The target is a DUF7698 domain-containing protein from the Terrabacteria group, and the sequence here may cover just one domain. Its binding site spans helices and loops that mix aromatic and charged side chains.

Target sequence: MKYTIEAIENAKPGMRWEEIGCHWTLGQAYLYSKEAGNDLPNFAEVIWDYDIEAILADCRKLGVKEFTISSTFSSLIETIAKFEELGCTLDGIVKVKEHYTHFGSDEHALIPAFKMTVKEA

Starting minibinder, 90 residues: MEFKVLEVIELDEVNNEKFRIRLEADGIEYFATVRLDDGEDKDWAEVIVFFRDKETGHIITDGMLVWKKDVETEDEAVAKAKEFLSEVNQ

Computed backbone of the complex, before any changes:
Amino acid sequence: MKYTIEAIENAKPGMRWEEIGCHWTLGQAYLYSKEAGNDLPNFAEVIWDYDIEAILADCRKLGVKEFTISSTFSSLIETIAKFEELGCTLDGIVKVKEHYTHFGSDEHALIPAFKMTVKEA
Amino acid sequence: MEFKVLEVIELDEVNNEKFRIRLEADGIEYFATVRLDDGEDKDWAEVIVFFRDKETGHIITDGMLVWKKDVETEDEAVAKAKEFLSEVNQ
Repeated sequence: MKYTIEAIENAKPGMRWEEIGCHWTLGQAYLYSKEAGNDLPNFAEVIWDYDIEAILADCRKLGVKEFTISSTFSSLIETIAKFEELGCTLDGIVKVKEHYTHFGSDEHALIPAFKMTVKEA
Repeated sequence: MEFKVLEVIELDEVNNEKFRIRLEADGIEYFATVRLDDGEDKDWAEVIVFFRDKETGHIITDGMLVWKKDVETEDEAVAKAKEFLSEVNQ
């Protein structure tokens, strides 16, 4: 049985994302979001336009039906539009736990993020 | 395969990026970045590599988790990037 999500959750130094069949951007979204205490993978970094198709394909392969985007990069609107073109819907804005703590704090702050739902292709 | 270092930039961890490295081998330019979690409670980092496949024009990219202690300096980051790129290019 293939345990790709479990492999992401157990990622360790020495691991290559390509070898476990997960795009590194999605792998980061899972790993850091789970460590912060979120329920969904959250994209806190730039999502490059040439990665969107691969990310979505891996979401479908892994059974990821929902994700959030907390990043505020300059092409964000185009990124959301591309996800919608490829079969996602924008569900609104939710709060997610920021991936990093700030100096002097043990807690991950709640920040706004777009919530997306993956529809069948 | 022997990589020539074209440029190494140490950053102030803008977007969690500490090093940006440009390399060259056999007429192909390769890029690597070292990304760190700026939280003190993590002991790993990531090396992300990418380059354009000369024949297809597609971007080939991958990432590898590494220990922060293994990529603290420019020389260490470059060594890890070369090691990773050698594995990707097999």

The site includes the target's loop from Ala11 to Arg16, helical residues such as Trp17, Trp24, Tyr32 and Glu35, and further loops bearing Glu45 and Tyr100. Every structure and binding outcome below is computed, and none comes from a measurement. Each variant mutates the binder and is compared with the incumbent, the best design so far.

## Glu87Gln

Is Glu87Gln an upgrade? No, it is predicted to be more of a sidegrade. Either side chain at this binder helix position only grazes target Arg16, so the charge probably matters little. The starting design remains the incumbent.

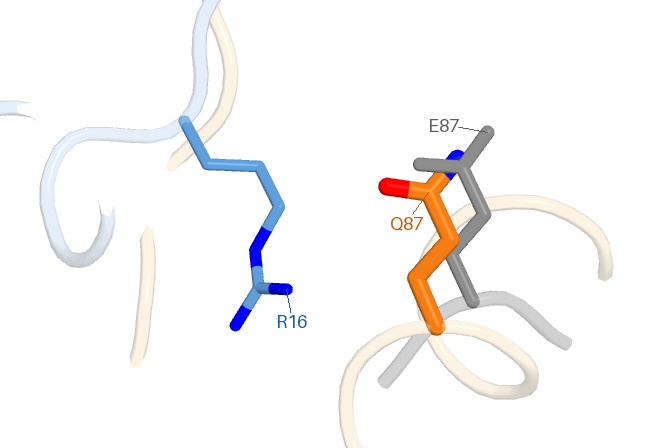
Glu87Gln beside target Arg16, with the old side chain gray, the new one orange and target residues blue, as in all close-ups. Throughout, dashed lines are the polar contacts of just the one model drawn; a bond that most other predictions lack is treated as absent in the text.

## Asn16Gly + Trp67Tyr

Asn16Gly + Trp67Tyr: keep or toss? Either, as predicted binding is about the same, so the incumbent stays. On binder strand 2, glycine gives up hydrogen bonds to target Glu45 and Tyr100. On strand 5, tyrosine rests against target Pro13 as tryptophan does.

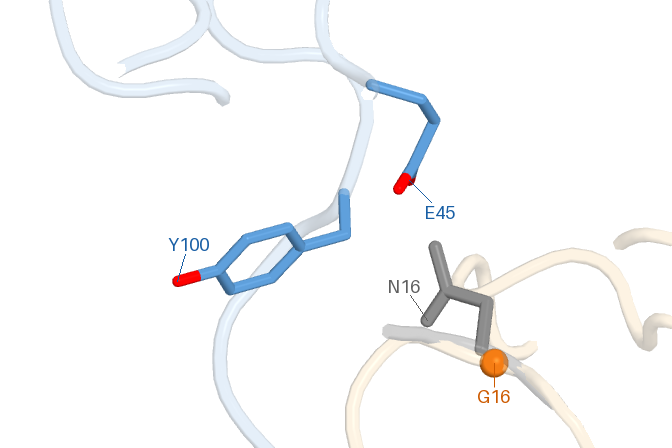
Asn16Gly with target Glu45 and Tyr100.

## Asn16Asp

Would Asn16Asp make a stronger or a weaker candidate? Neither; it seems equivalent in the model and is not carried forward. Aspartate keeps the hydrogen bond to target Tyr100 but puts a negative charge near target Glu45, apparently at little cost.

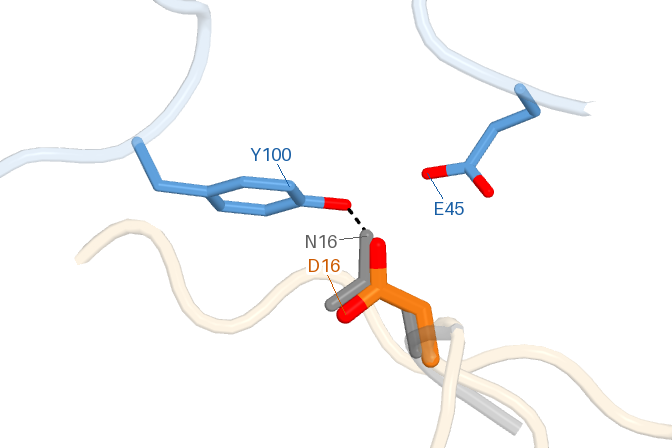
Asn16Asp with target Glu45 and Tyr100.

## Asp41Arg

What does Asp41Arg mean for binding? Greatly enhanced binding is predicted, and this variant becomes the incumbent. Aspartate in this binder loop has no lasting target contact. Arginine, longer and positive, lies against target Leu31 and Glu35 and forms a salt bridge with the latter, which plausibly explains the gain.

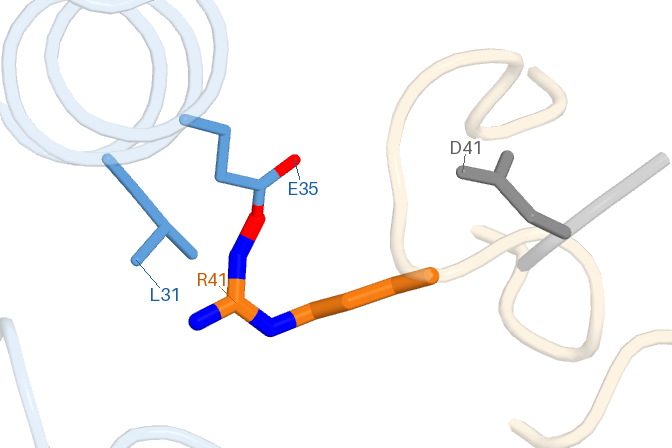
Asp41Arg with target Leu31 and Glu35, the old binder laid onto the new pose.

## Gly63Met

Is Gly63Met an upgrade? No, it is a large predicted downgrade. Gly63, on binder strand 5, makes a backbone hydrogen bond with target Trp17. Methionine touches target Trp17, Trp24 and Gln28, but that bond disappears, as does the one from binder Glu46 to Trp17. A side chain here probably crowds a close fit.

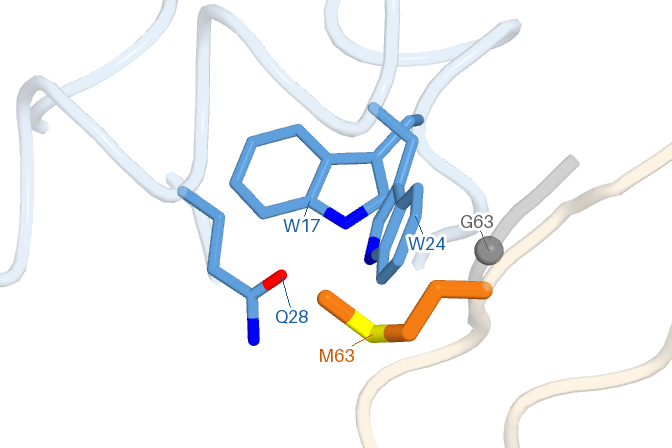
Gly63Met with target Trp17, Trp24 and Gln28.

## Asp62Glu

Asp62Glu: keep or toss, binding-wise? Either; modelled binding hardly changes, and the incumbent stands. This strand 5 residue loses its salt bridge to target Arg16 and its hydrogen bond to the target's Glu18 backbone. New contacts from binder Thr61 to target Tyr50 and Asp51 may compensate.

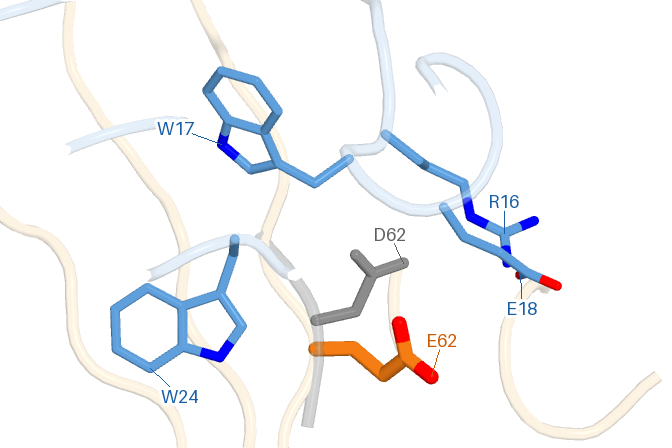
Asp62Glu with target Arg16, Trp17, Glu18 and Trp24.

## Asp38Thr + Glu46Ile

Would Asp38Thr + Glu46Ile be a stronger or a weaker candidate? Stronger, the prediction suggests, and both mutations join the incumbent. In the binder loop, Asp38 only brushes target Tyr100, whereas threonine sits against target Glu45. On strand 4, isoleucine trades hydrogen bonds with target Trp17 and Gln28 for packing against Trp17 and Trp24, and the pose shifts.

A nonpolar side chain should suit those rings, and shedding two negative charges may suit an acidic target, but neither mutation can be credited alone.

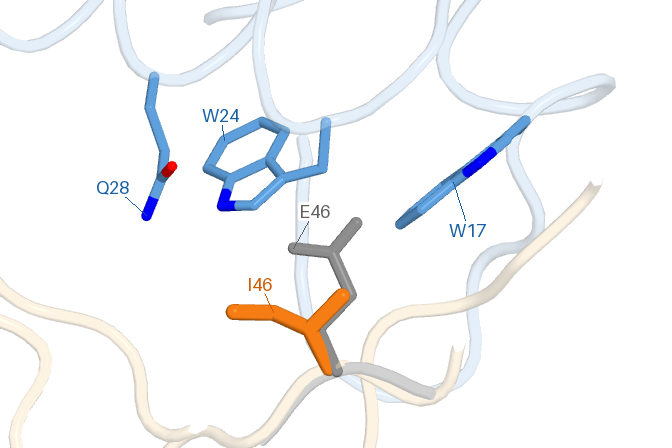
Glu46Ile with target Trp17, Trp24 and Gln28, the old binder laid onto the new pose.

## Gly63Trp

How does Gly63Trp affect binding? Predicted binding is sharply reduced. Tryptophan keeps the backbone bond and adds contacts with target Trp17, Ile20, His23 and Trp24, yet binder Ile46 and Ile48 both lose touch with Trp17. The ring seems to displace more useful packing.

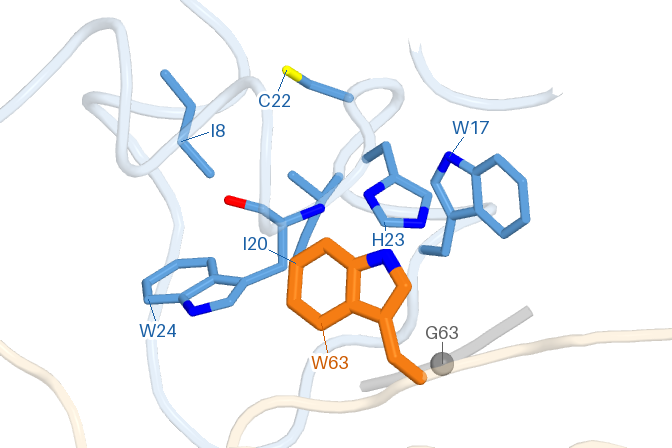
Gly63Trp with target residues including Trp17, Ile20, His23 and Trp24.

## Trp67Ser + Phe84Tyr

Is Trp67Ser + Phe84Tyr an upgrade? No, the model makes it a steep downgrade. Serine scarcely reaches target Pro13, where tryptophan packs, while tyrosine on the binder helix preserves the contact with target Arg16. Losing the ring against proline is the likelier cause, though the pair leaves this unproven.

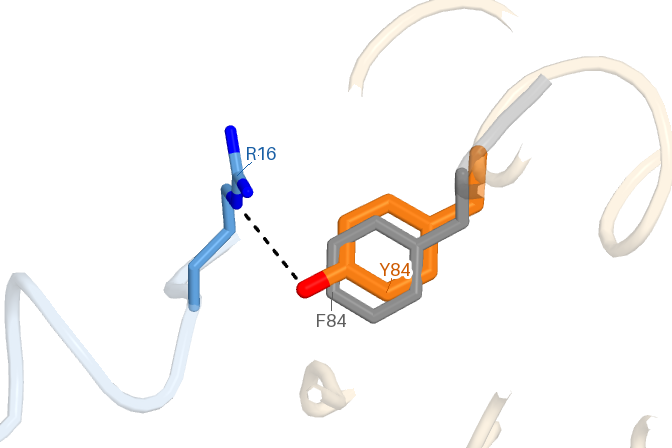
Phe84Tyr with target Arg16.

## Gly63Phe

Gly63Phe: keep or toss? Toss; predicted binding worsens, though less severely than with tryptophan. Phenylalanine retains the backbone bond and meets the same target residues, but binder Ile46 again parts from target Trp17. Crowding remains a reasonable explanation.

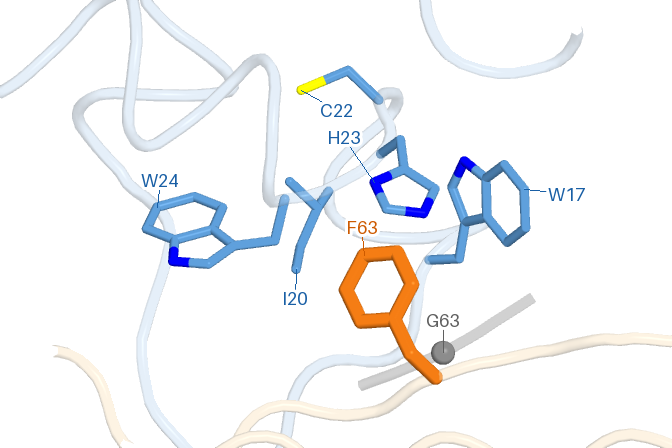
Gly63Phe with target Trp17, Ile20, Cys22, His23 and Trp24.

## Leu65Met

Would Leu65Met give a stronger or a weaker candidate? Much weaker, by prediction. In the incumbent, this strand 5 leucine nestles against target Ala11, Lys12, Ile20 and Trp24, with backbone bonds to Gly14 and Met15. Methionine keeps most of this, exchanging Ala11 for Pro13. Leucine's branched shape may fit better, but the contacts hardly explain so large a drop.

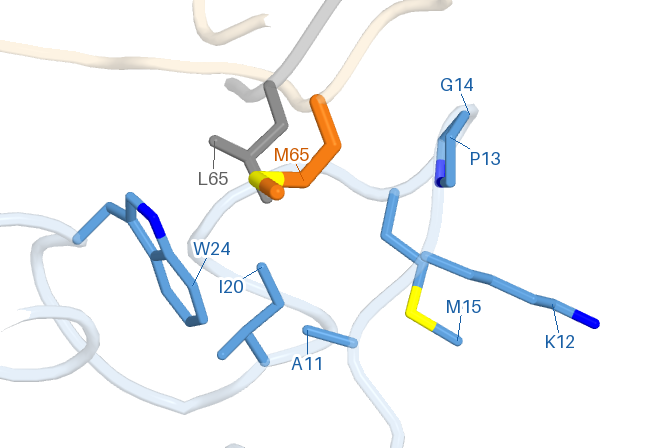
Leu65Met with target Ala11 through Met15, Ile20 and Trp24.

## Val47Ala

What is the consequence of Val47Ala? Computed binding is greatly reduced. Valine on binder strand 4 only skims target Trp17, and alanine makes no stable contact. The pose shifts, and binder Arg35 leaves target Trp48, Tyr50 and Asp51 for a salt bridge with Glu45. The effect looks indirect, perhaps because valine supports the binder's sheet.

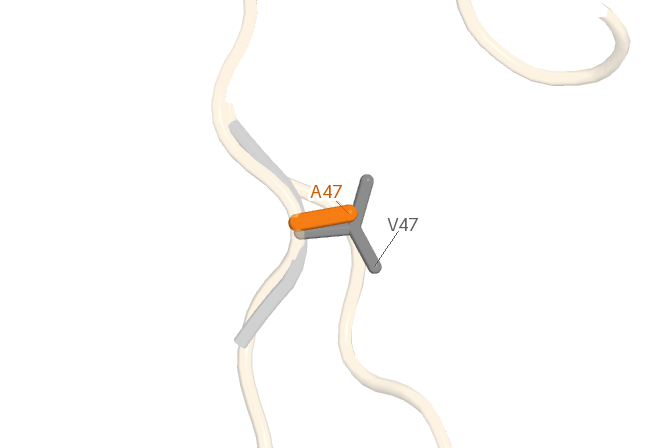
Val47Ala, the old binder laid onto the new pose, with no target residue near enough to draw.

## Trp44Tyr

Is Trp44Tyr an upgrade? No, a major downgrade is expected. Tryptophan on binder strand 4 spans target Ala11, Lys12, Pro13 and Trp24, while tyrosine reaches only Lys12 and Pro13. A single ring appears too small for this patch.

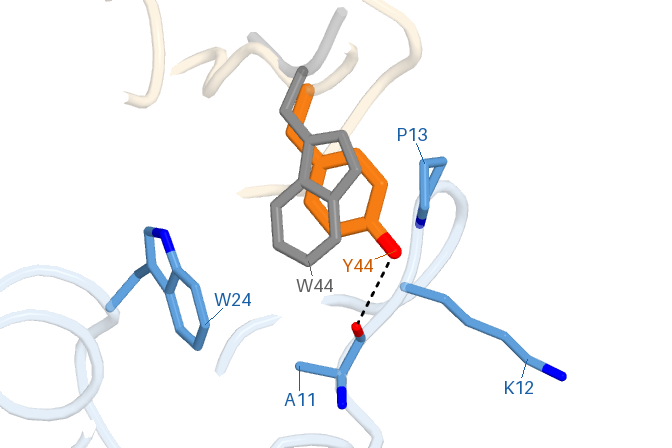
Trp44Tyr with target Ala11, Lys12, Pro13 and Trp24.

## Leu65Gln

Leu65Gln: keep or toss? Toss; modelled binding is far worse. Glutamine retains the backbone bonds and adds a hydrogen bond to target Trp17, but loses leucine's packing against target Ala11 and Lys12. A polar amide probably sits poorly in these largely nonpolar surroundings.

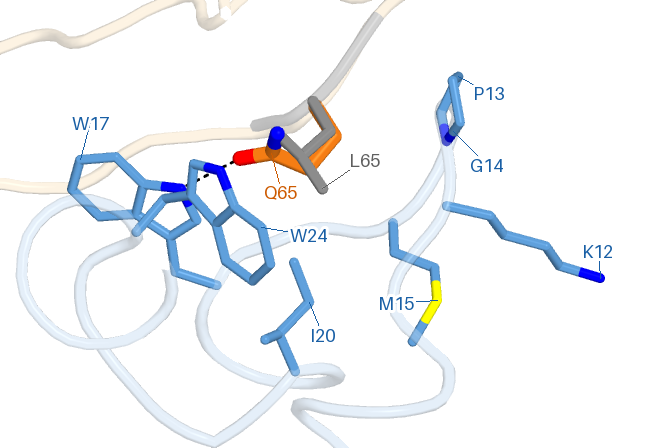
Leu65Gln with target Lys12 through Met15, Trp17, Ile20 and Trp24.

## Val66Asn

Would Val66Asn be a stronger or a weaker candidate? Far weaker, it seems from the prediction. Valine on binder strand 5 makes only glancing contact with target Pro13 and Gly14. The variant cannot be placed reliably on the target, so its contacts offer no explanation. Asparagine favors strands less than valine and might unsettle this one.

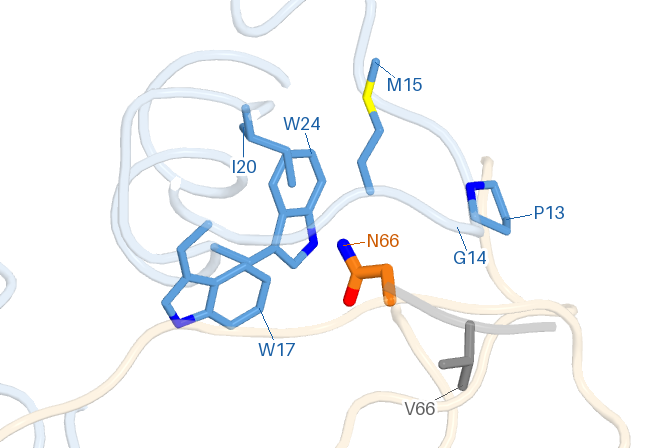
Val66Asn laid onto the earlier design's pose, with target Pro13 through Met15, Trp17, Ile20 and Trp24.

## Asp37Leu

What does Asp37Leu do to binding? Enhanced binding is predicted, and the variant becomes the incumbent. Aspartate in this binder loop hydrogen-bonds to target Trp24, Gln28 and Tyr32. Leucine gives up those bonds and lies against Tyr32 and Glu35. The pose shifts, with binder Arg35 meeting target Tyr32 and forming a salt bridge with Glu45. Nonpolar packing and one less negative charge may both help.

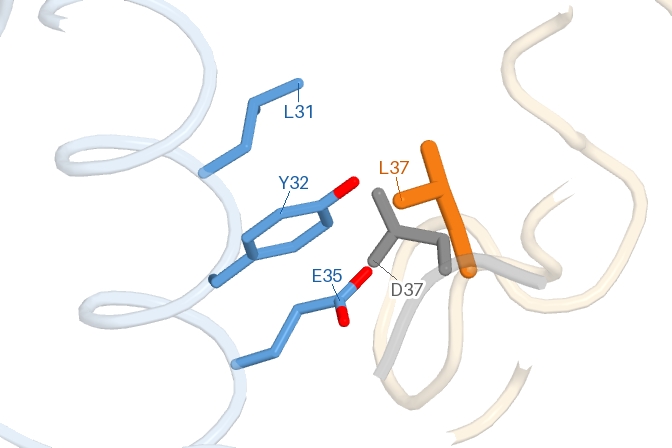
Asp37Leu with target Leu31, Tyr32 and Glu35, the old binder laid onto the new pose.

## What the predictions favor

The best design carries Asp37Leu + Asp38Thr + Asp41Arg + Glu46Ile. It is predicted to bind far better than the start, and its interface is modelled with confidence.

Final sequence: MEFKVLEVIELDEVNNEKFRIRLEADGIEYFATVRLLTGERKDWAIVIVFFRDKETGHIITDGMLVWKKDVETEDEAVAKAKEFLSEVNQ

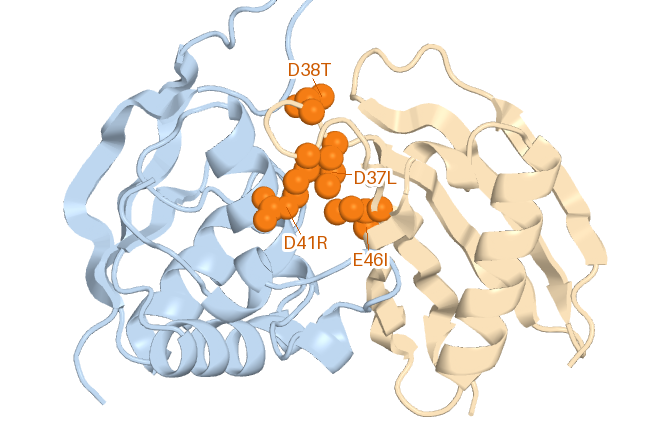
The final complex, with the target pale blue, the binder pale orange and side chains that differ from the start as orange spheres.

The predictions favor a binder strand held close to the target backbone, with binder Gly63 bonding to target Trp17 and binder Leu65 to target Gly14 and Met15. Glycine and leucine outrank every replacement tried there. Around target Pro13, they favor tryptophan at binder position 44 and probably an aromatic ring at 67.

Toward the target's helices, they favor a less acidic binder, with leucine at 37, arginine at 41 and, as a pair, threonine at 38 and isoleucine at 46. Partners change with the pose: in the final complex, binder Arg41 pairs with target Glu9, and binder Ile46 rests on target Tyr32.

Binder positions 16, 62 and 87 tolerate the mutations tried. The changes to avoid are bulk at 63, methionine or glutamine at 65, and a smaller ring at 44. Binder Val47 and Val66 also appear worth preserving, despite their scant contact with the target.